How do you cover a protein surface where greasy side chains lie right beside charged and polar ones? That is the problem posed by our target, a DUF3102 domain-containing protein from Stieleria neptunia.

Here is the target: MTDQPSLSTIDYGYTAVSDSPIKTTAITSAGTTIPRVAGHDPLGELAERIHKANQRFGKAFADWISVVGEQLKQARISLARKGSGNFERWCSDEIGWSPQYVRKLISAHETIERIRRTETIVSVLPSSESQCRELAKAPEELRVKAWQAAVAMAQETGKPPSANSVKQAVRNVSGPPRGERSMDRYIDVYRCG

And here is our starting 63-residue minibinder: SVAELLERLWSVQDILEEKEDNGFFEPDAEGVTESDYQQTVKLVNELERLVDRFEEAMRKLFQ

Structure prediction before any mutation:
């Protein structure tokens, strides 16, 4: 029992802004999904489930990326020493991973390991690719500081860091993001024939 | 495969983070319909299921 059917067919994203679907529920009690009932916060309960799931994932992912990231690092060093291999192509040929996936893993690995090495008391690690992507927009020497700032702001509000919180923290420590720069993709620009 | 799990998991995370950024989960969020709520419940269920599967895959890998 491994594969469950995806429910994605009913989740066709944003259906367009319309005042019609919301307005038709003004009188029906079934259409009221945001009740101000004492002690009830169903949207907040969903947010809490999301945050807990992301915390669980972050722990498991950190363990996995530590092992996989080390293997990837050794392969990259070996290919660089030979002066001939496209690292992403090697991942595709030997492991079967797409270049997009490899770039995401490398970015996440470097971000997570830098956070771990800089401060052993960081109890919260990035748990999403979006968080790592936003951190990567900061200068390398400020990424840990930005993450620590995002965690500190989240602790003050009682919420885990979001990608938006990370984005704000990056702005606070380094200024407006410059968009994608060659630095956060430098390790992937090795060209091979 | 783990790659497929991670791509799906990150996709769901991105959708849910965007909803959070847009204020969907705030106590006084307006315009959240029953349909929006149920759609979001399904995404959260999917996230939890994907995390369960990833944790299980890690147990098999490290045995």
């Amino acid at each position: 029992m491994t594969d469950q059917p995806s429910l994605s067919t009913i989740d066709y994203g944003y259906t367009a802004v319309s005042d019609s679907p919301i307005k038709t529920t003004a009188i029906t009690s079934a259409g009221t999904t945001i009740p101000r009932v004492a002690g009830h916060d169903p949207l907040g309960e969903l947010a809490e489930r999301i945050h807990k799931a992301n915390q669980r994932f972050g722990k498991a992912f950190a363990d996995w990326i530590s092992v996989v990231g080390e293997q990837l690092k050794q392969a990259r060093i070996s290919l660089a020493r030979k002066g001939s291999g496209n690292f992403e192509r090697w991942c595709s040929d030997e492991i079967g991973w797409s270049p997009q996936y490899v770039r995401k893993l490398i970015s996440a690995h470097e971000t997570i390991e830098r956070i771990r090495r800089t401060e052993t008391i960081v109890s919260v690690l990035p748990s999403s690719e979006s968080q790592c992507r936003e951190l990567a927009k900061a200068p390398e020497e400020l990424r840990v500081k930005a993450w620590q700032a995002a965690v500190a702001m989240a602790q003050e509000t009682g919420k885990p860091p979001s990608a938006n919180s990370v984005k704000q923290a990056v702005r606070n420590v380094s200024g407006p993001p410059r968009g994608e720069r060659s630095m956060d993709r430098y390790i992937d620009v090795y060209r091979c024939g | 495969s783990v790659a497929e799990l991670l791509e799906r998991l990150w996709s769901v995370q991105d959708i849910l983070e965007e909803k959070e950024d847009n204020g969907f989960f705030e106590p006084d969020a307006e315009g959240v319909t029953e349909s929006d709520y149920q759609q979001t419940v399904k995404l959260v269920n999917e996230l939890e299921r994907l995390v369960d599967r990833f944790e299980e895959a890690m147990r098999k890998l490290f045995q």

The binder lays two helices, joined by a loop, along a hydrophobic strip running from target Leu43 and Leu46 to Phe57, Phe61 and Trp64. Alongside it, acidic binder residues pair with target Arg49 and Arg56. Every structure and outcome here is computed, and none has been checked by experiment.

We begin with binder edits F24Y and Q39A, and the prediction is that it may well hold the target much as before. In the loop, tyrosine rests against target Leu43 as phenylalanine did. Alanine gives up a contact with target Asp11, apparently a dispensable one. The start remains the running best.

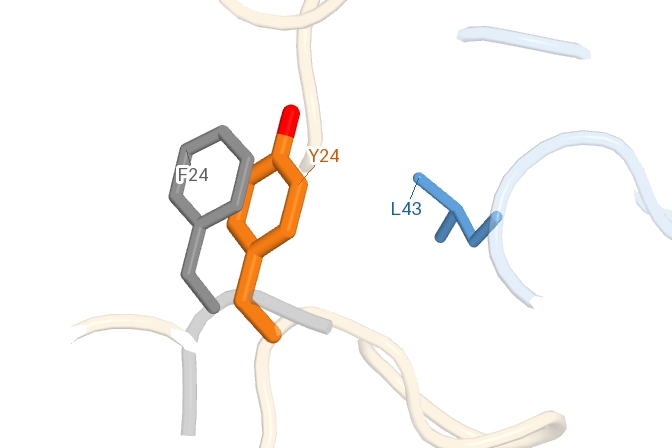
F24Y beside target Leu43, with the old side chain gray, the new one orange and the target blue. In every panel, a dashed line is a polar contact in that particular model; a bond that most other predictions lack is treated as absent in the text.

So, the E7Q, G31M and F54Y variant versus the running best: it is predicted to bind more weakly. Binder position 7 loses a glancing contact with target Tyr101, position 31 stays unengaged, and Tyr54 keeps the same largely aromatic neighbours. The contacts offer no clear explanation.

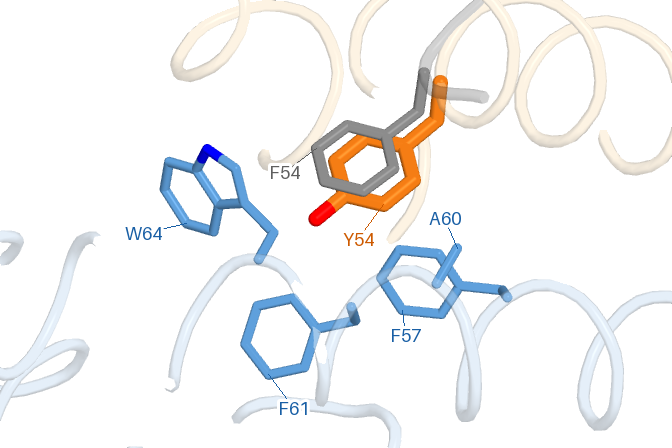
F54Y among target Phe57, Ala60, Phe61 and Trp64.

Next come V51Y and F62K, in the second helix, and predicted affinity goes down. Tyrosine trades packing against target Arg56 for a hydrogen bond to Asn54, while lysine abandons target Asp63 and Val67. Either edit could be responsible.

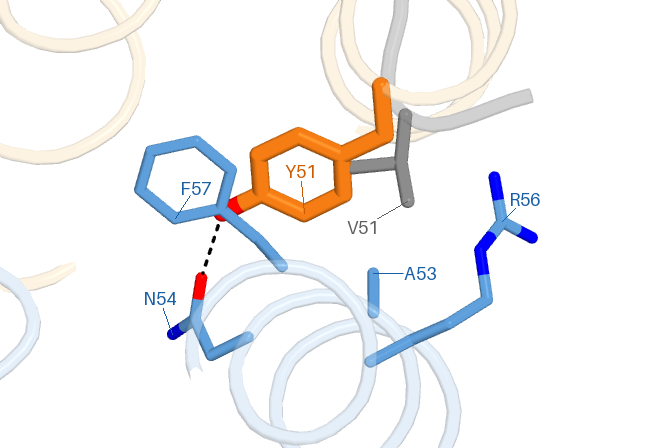
V51Y with target Ala53, Asn54, Arg56 and Phe57.

Following A3P and W10F, in the first helix, the binder is expected to bind more tightly. Proline keeps target Trp97 but lets go of Tyr101. Phenylalanine retains tryptophan's partners, target Phe57, Phe61, Tyr101 and Glu129, and adds Leu105, so perhaps the smaller ring seats better. We cannot divide the credit, and both edits carry forward.

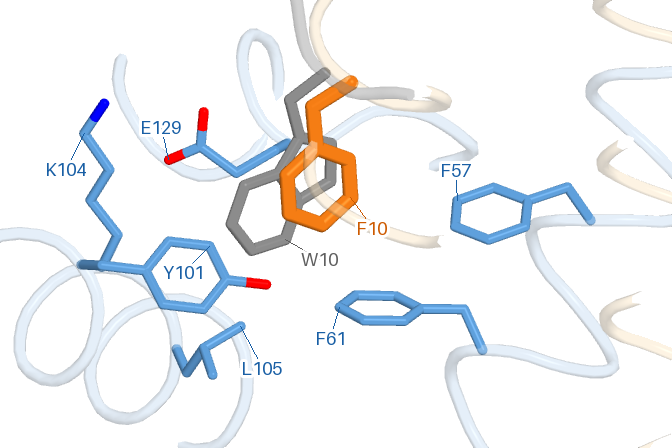
W10F with target Phe57, Phe61, Tyr101, Lys104, Leu105 and Glu129.

With P3A, E17A and R53E, the modelled binder may well bind less avidly. Position 3 touches target Trp97 either way, and position 53 makes no lasting contact. The visible loss is binder Glu17's hydrogen bonding to target Ser128 and Ser130, which a methyl group cannot replace.

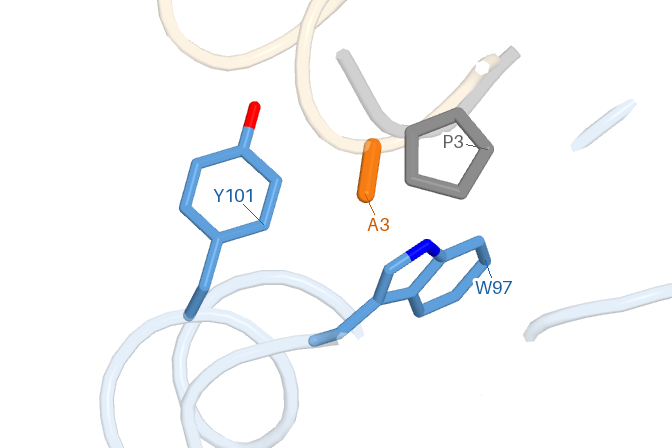
P3A near target Trp97 and Tyr101.

Now F54Y alone versus the running best: the variant is computed to bind more weakly. The ring still meets target Phe57, Ala60, Phe61 and Trp64, and even gains a hydrogen bond to the Ala60 backbone. In this setting, that bond may not repay the cost of taking a hydroxyl out of water.

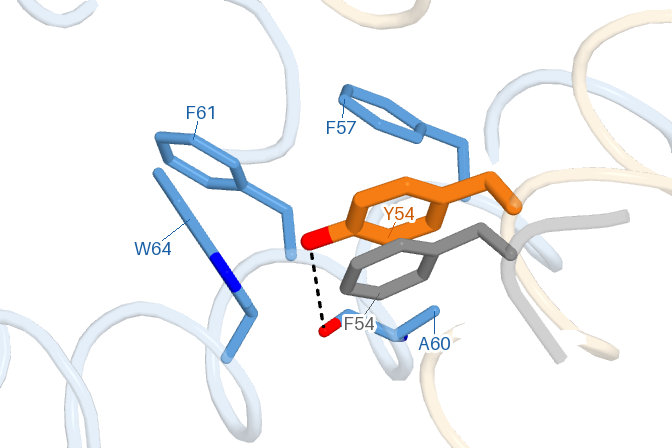
F54Y surrounded by target Phe57, Ala60, Phe61 and Trp64.

For the E17K and E20D variant, predicted affinity falls. Lysine loses the hydrogen bonds to target Ser128 and Ser130, and aspartate, one carbon shorter than glutamate, loses the one to His51. Binder Phe10 and Gln13 also shed some packing. Reach and hydrogen-bond acceptors both seem to matter along this polar edge.

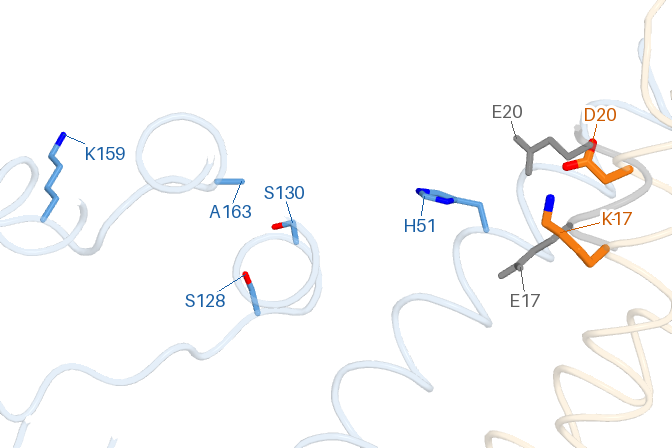
E17K and E20D with target His51, Ser128, Ser130, Lys159 and Ala163.

Following L9I, E17A and F54Y, we expect looser binding. Isoleucine keeps leucine's contact with target Phe57, and tyrosine keeps its neighbours. But the bonds to the target serines vanish again, and binder Leu47 slips off target Ile50. Since F54Y hurt by itself, we cannot pin this on alanine.

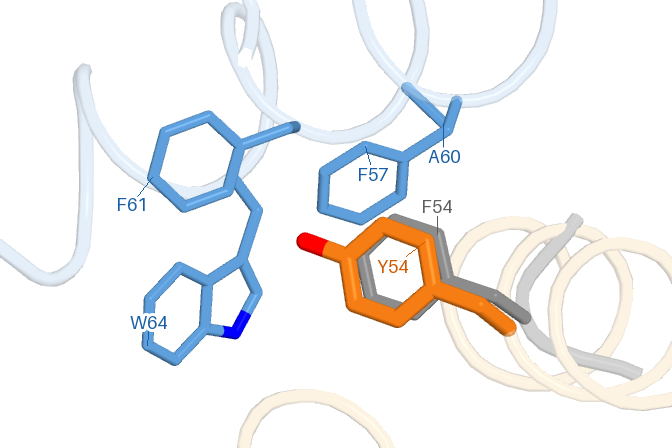
F54Y against target Phe57, Ala60, Phe61 and Trp64.

With S35D, Y37R and L47Y, the binder may well grip less firmly, by prediction. Position 35 stays out of contact. Arginine keeps target Pro42 and Leu43 but loses Ile34 and Leu46, greasy partners better suited to a ring. Binder Tyr47 leaves target Ile50 for Asn54 and Phe57. The binder also shifts, losing its backbone hydrogen bonds to target Thr32 and Ile34.

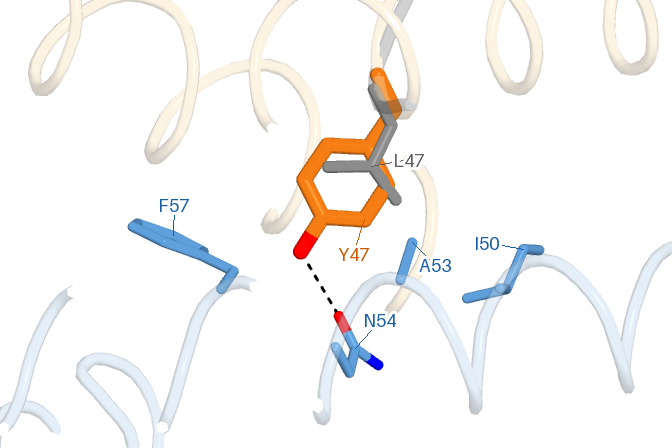
L47Y with target Ile50, Ala53, Asn54 and Phe57, the old binder overlaid on the new pose.

So, F10I versus the running best: the variant is predicted to bind more weakly. Isoleucine holds on to target Glu129 but loses Phe57, Phe61, Tyr101 and Leu105. A short, branched side chain apparently cannot fill the ring's place.

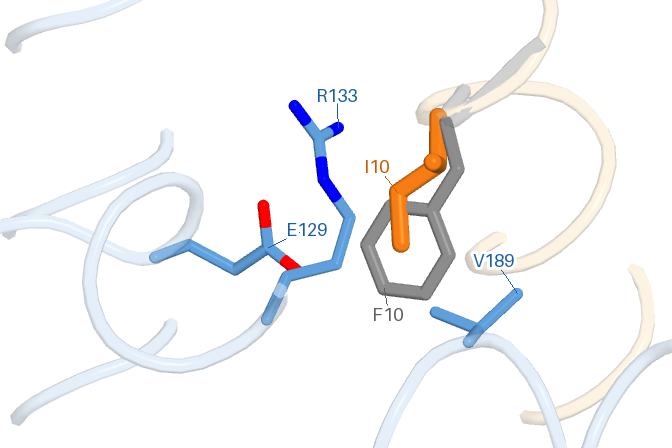
F10I with target Glu129, Arg133 and Val189, the old binder overlaid on the new pose.

In the next round, E34F, predicted affinity stays about the same. The ring adds target Ala30 to the existing Ile34 contact, and the hydrogen bond to Thr32 survives. That bond joins two backbones, which may explain the indifference to the side chain. We keep binder Glu34.

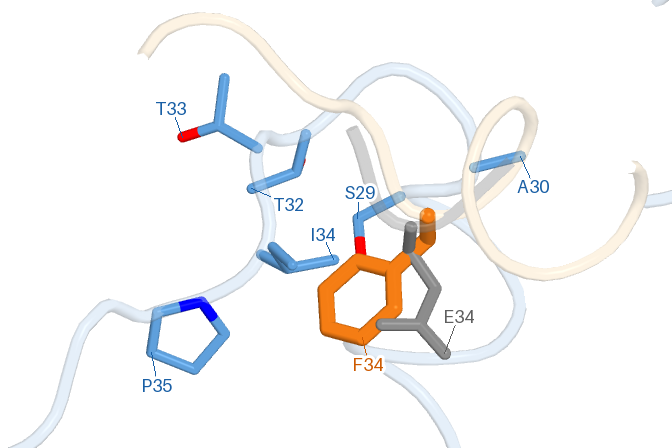
E34F beside target Ser29, Ala30, Thr32, Thr33, Ile34 and Pro35.

Following F10V, the binder is expected to bind less tightly. Valine loses the ring's whole set of partners and merely grazes target Ser130. Binder Val2 and Pro3 pick up contacts with target Trp97 and Tyr101, seemingly too little to compensate.

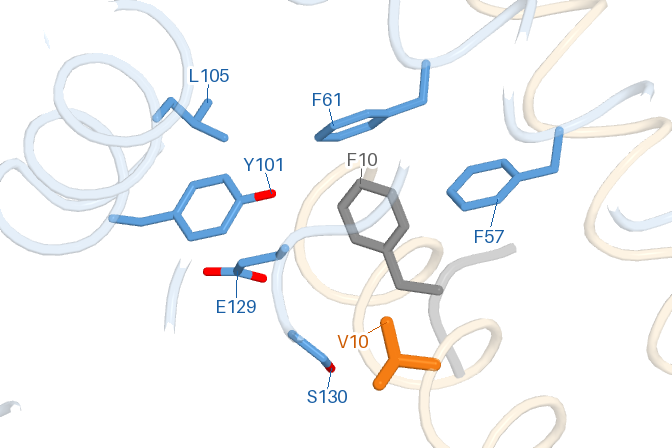
F10V with target Phe57, Phe61, Tyr101, Leu105, Glu129 and Ser130.

With L61F, the modelled binder may well bind more avidly. Near the end of the second helix, leucine had no lasting partner, whereas phenylalanine reaches target Trp64, Val67 and Val68. The likely gain is more of the hydrophobic strip covered, and this edit joins the running best.

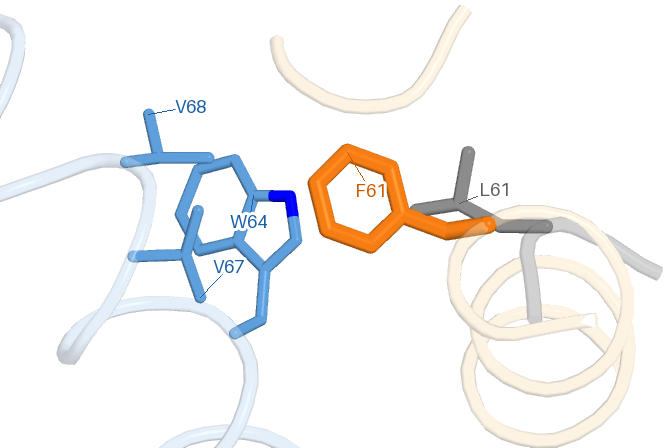
L61F beside target Trp64, Val67 and Val68.

Now F10L and F25L versus the running best: the variant is predicted to bind far more weakly. Binder Leu10 leaves target Phe57, Phe61 and Leu105, and only brushes Glu129 and Arg133. In the loop, Leu25 keeps target Ala47 but loses Leu43, Leu46 and Ile50. The binder changes position, plausibly because two anchors have gone at once.

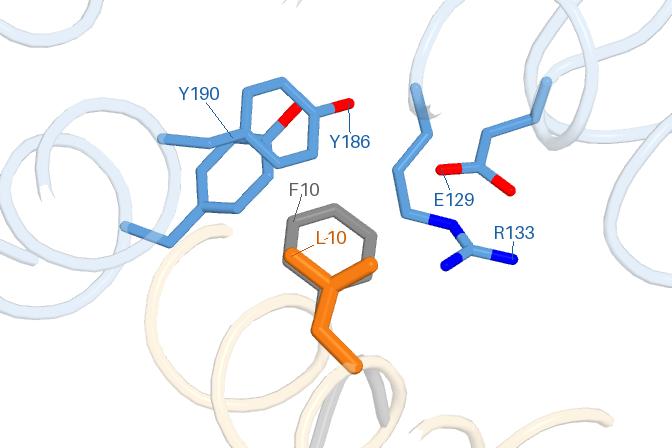
F10L with target Glu129, Arg133, Tyr186 and Tyr190, the old binder overlaid on the new pose.

For L6Q, L9I and F54Y, predicted affinity goes up. Glutamine gives up target Phe57 but still lies against Phe61 and Trp64, and it adds packing and a hydrogen bond to Tyr101. Binder Ile9 stays on target Phe57, while binder Tyr54 loses target Trp64. Glutamine is the tempting explanation, since the other two edits have appeared in weaker variants, but nothing isolates it. All three carry forward.

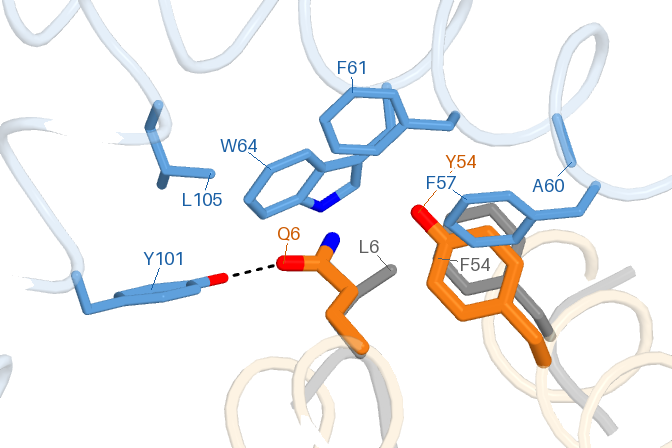
L6Q and F54Y with target Phe57, Ala60, Phe61, Trp64, Tyr101 and Leu105.

Following Q6I and Y37H, the binder is expected to bind far less tightly. Isoleucine keeps target Phe61 and Trp64 but has no polar group to offer Tyr101, and that contact goes. Histidine, smaller and more polar than tyrosine, keeps target Ile34 and Leu43 but loses Pro42 and Leu46. Both losses may contribute.

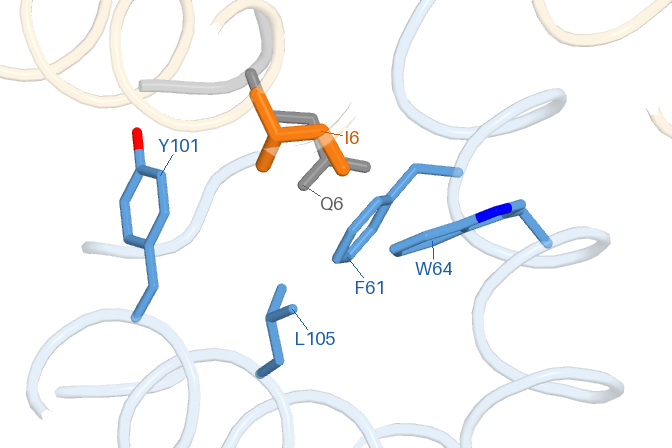
Q6I with target Phe61, Trp64, Tyr101 and Leu105.

Our overall best therefore carries A3P, L6Q, L9I, W10F, F54Y and L61F. It is predicted to bind far better than the start, with a confidently modelled interface.

Here is its sequence: SVPELQERIFSVQDILEEKEDNGFFEPDAEGVTESDYQQTVKLVNELERLVDRYEEAMRKFFQ

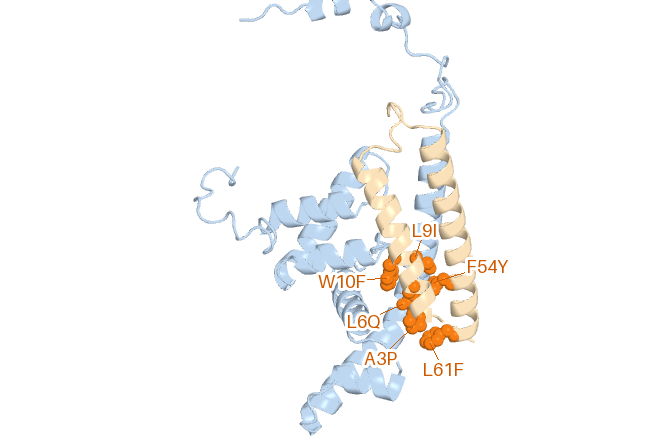
The whole final complex, target pale blue and binder pale orange, with side chains that differ from the start as orange spheres.

What does this target want from a binder? The predictions favor rings along its hydrophobic strip. Single edits support phenylalanine at binder position 10, against target Phe57 and Phe61, and at binder position 61, against target Trp64, Val67 and Val68. Combined edits suggest keeping binder Phe25 and Tyr37 around target Leu46, and binder Phe62 by target Val67.

At the edges, they favor polar side chains with enough reach: binder Gln6 for target Tyr101, Glu17 for target Ser128 and Ser130, and Glu20 for target His51. Binder Glu48, Asp52 and Glu55 pair with target Arg49 and Arg56, though no round tests them.

They argue against aliphatic side chains at binder position 10 and, less directly, against arginine or histidine at 37 and the loss of the glutamates at 17 and 20. Treat tyrosine at 54 with caution: it is part of our best design, but on its own it lowers predicted affinity, even while adding a hydrogen bond.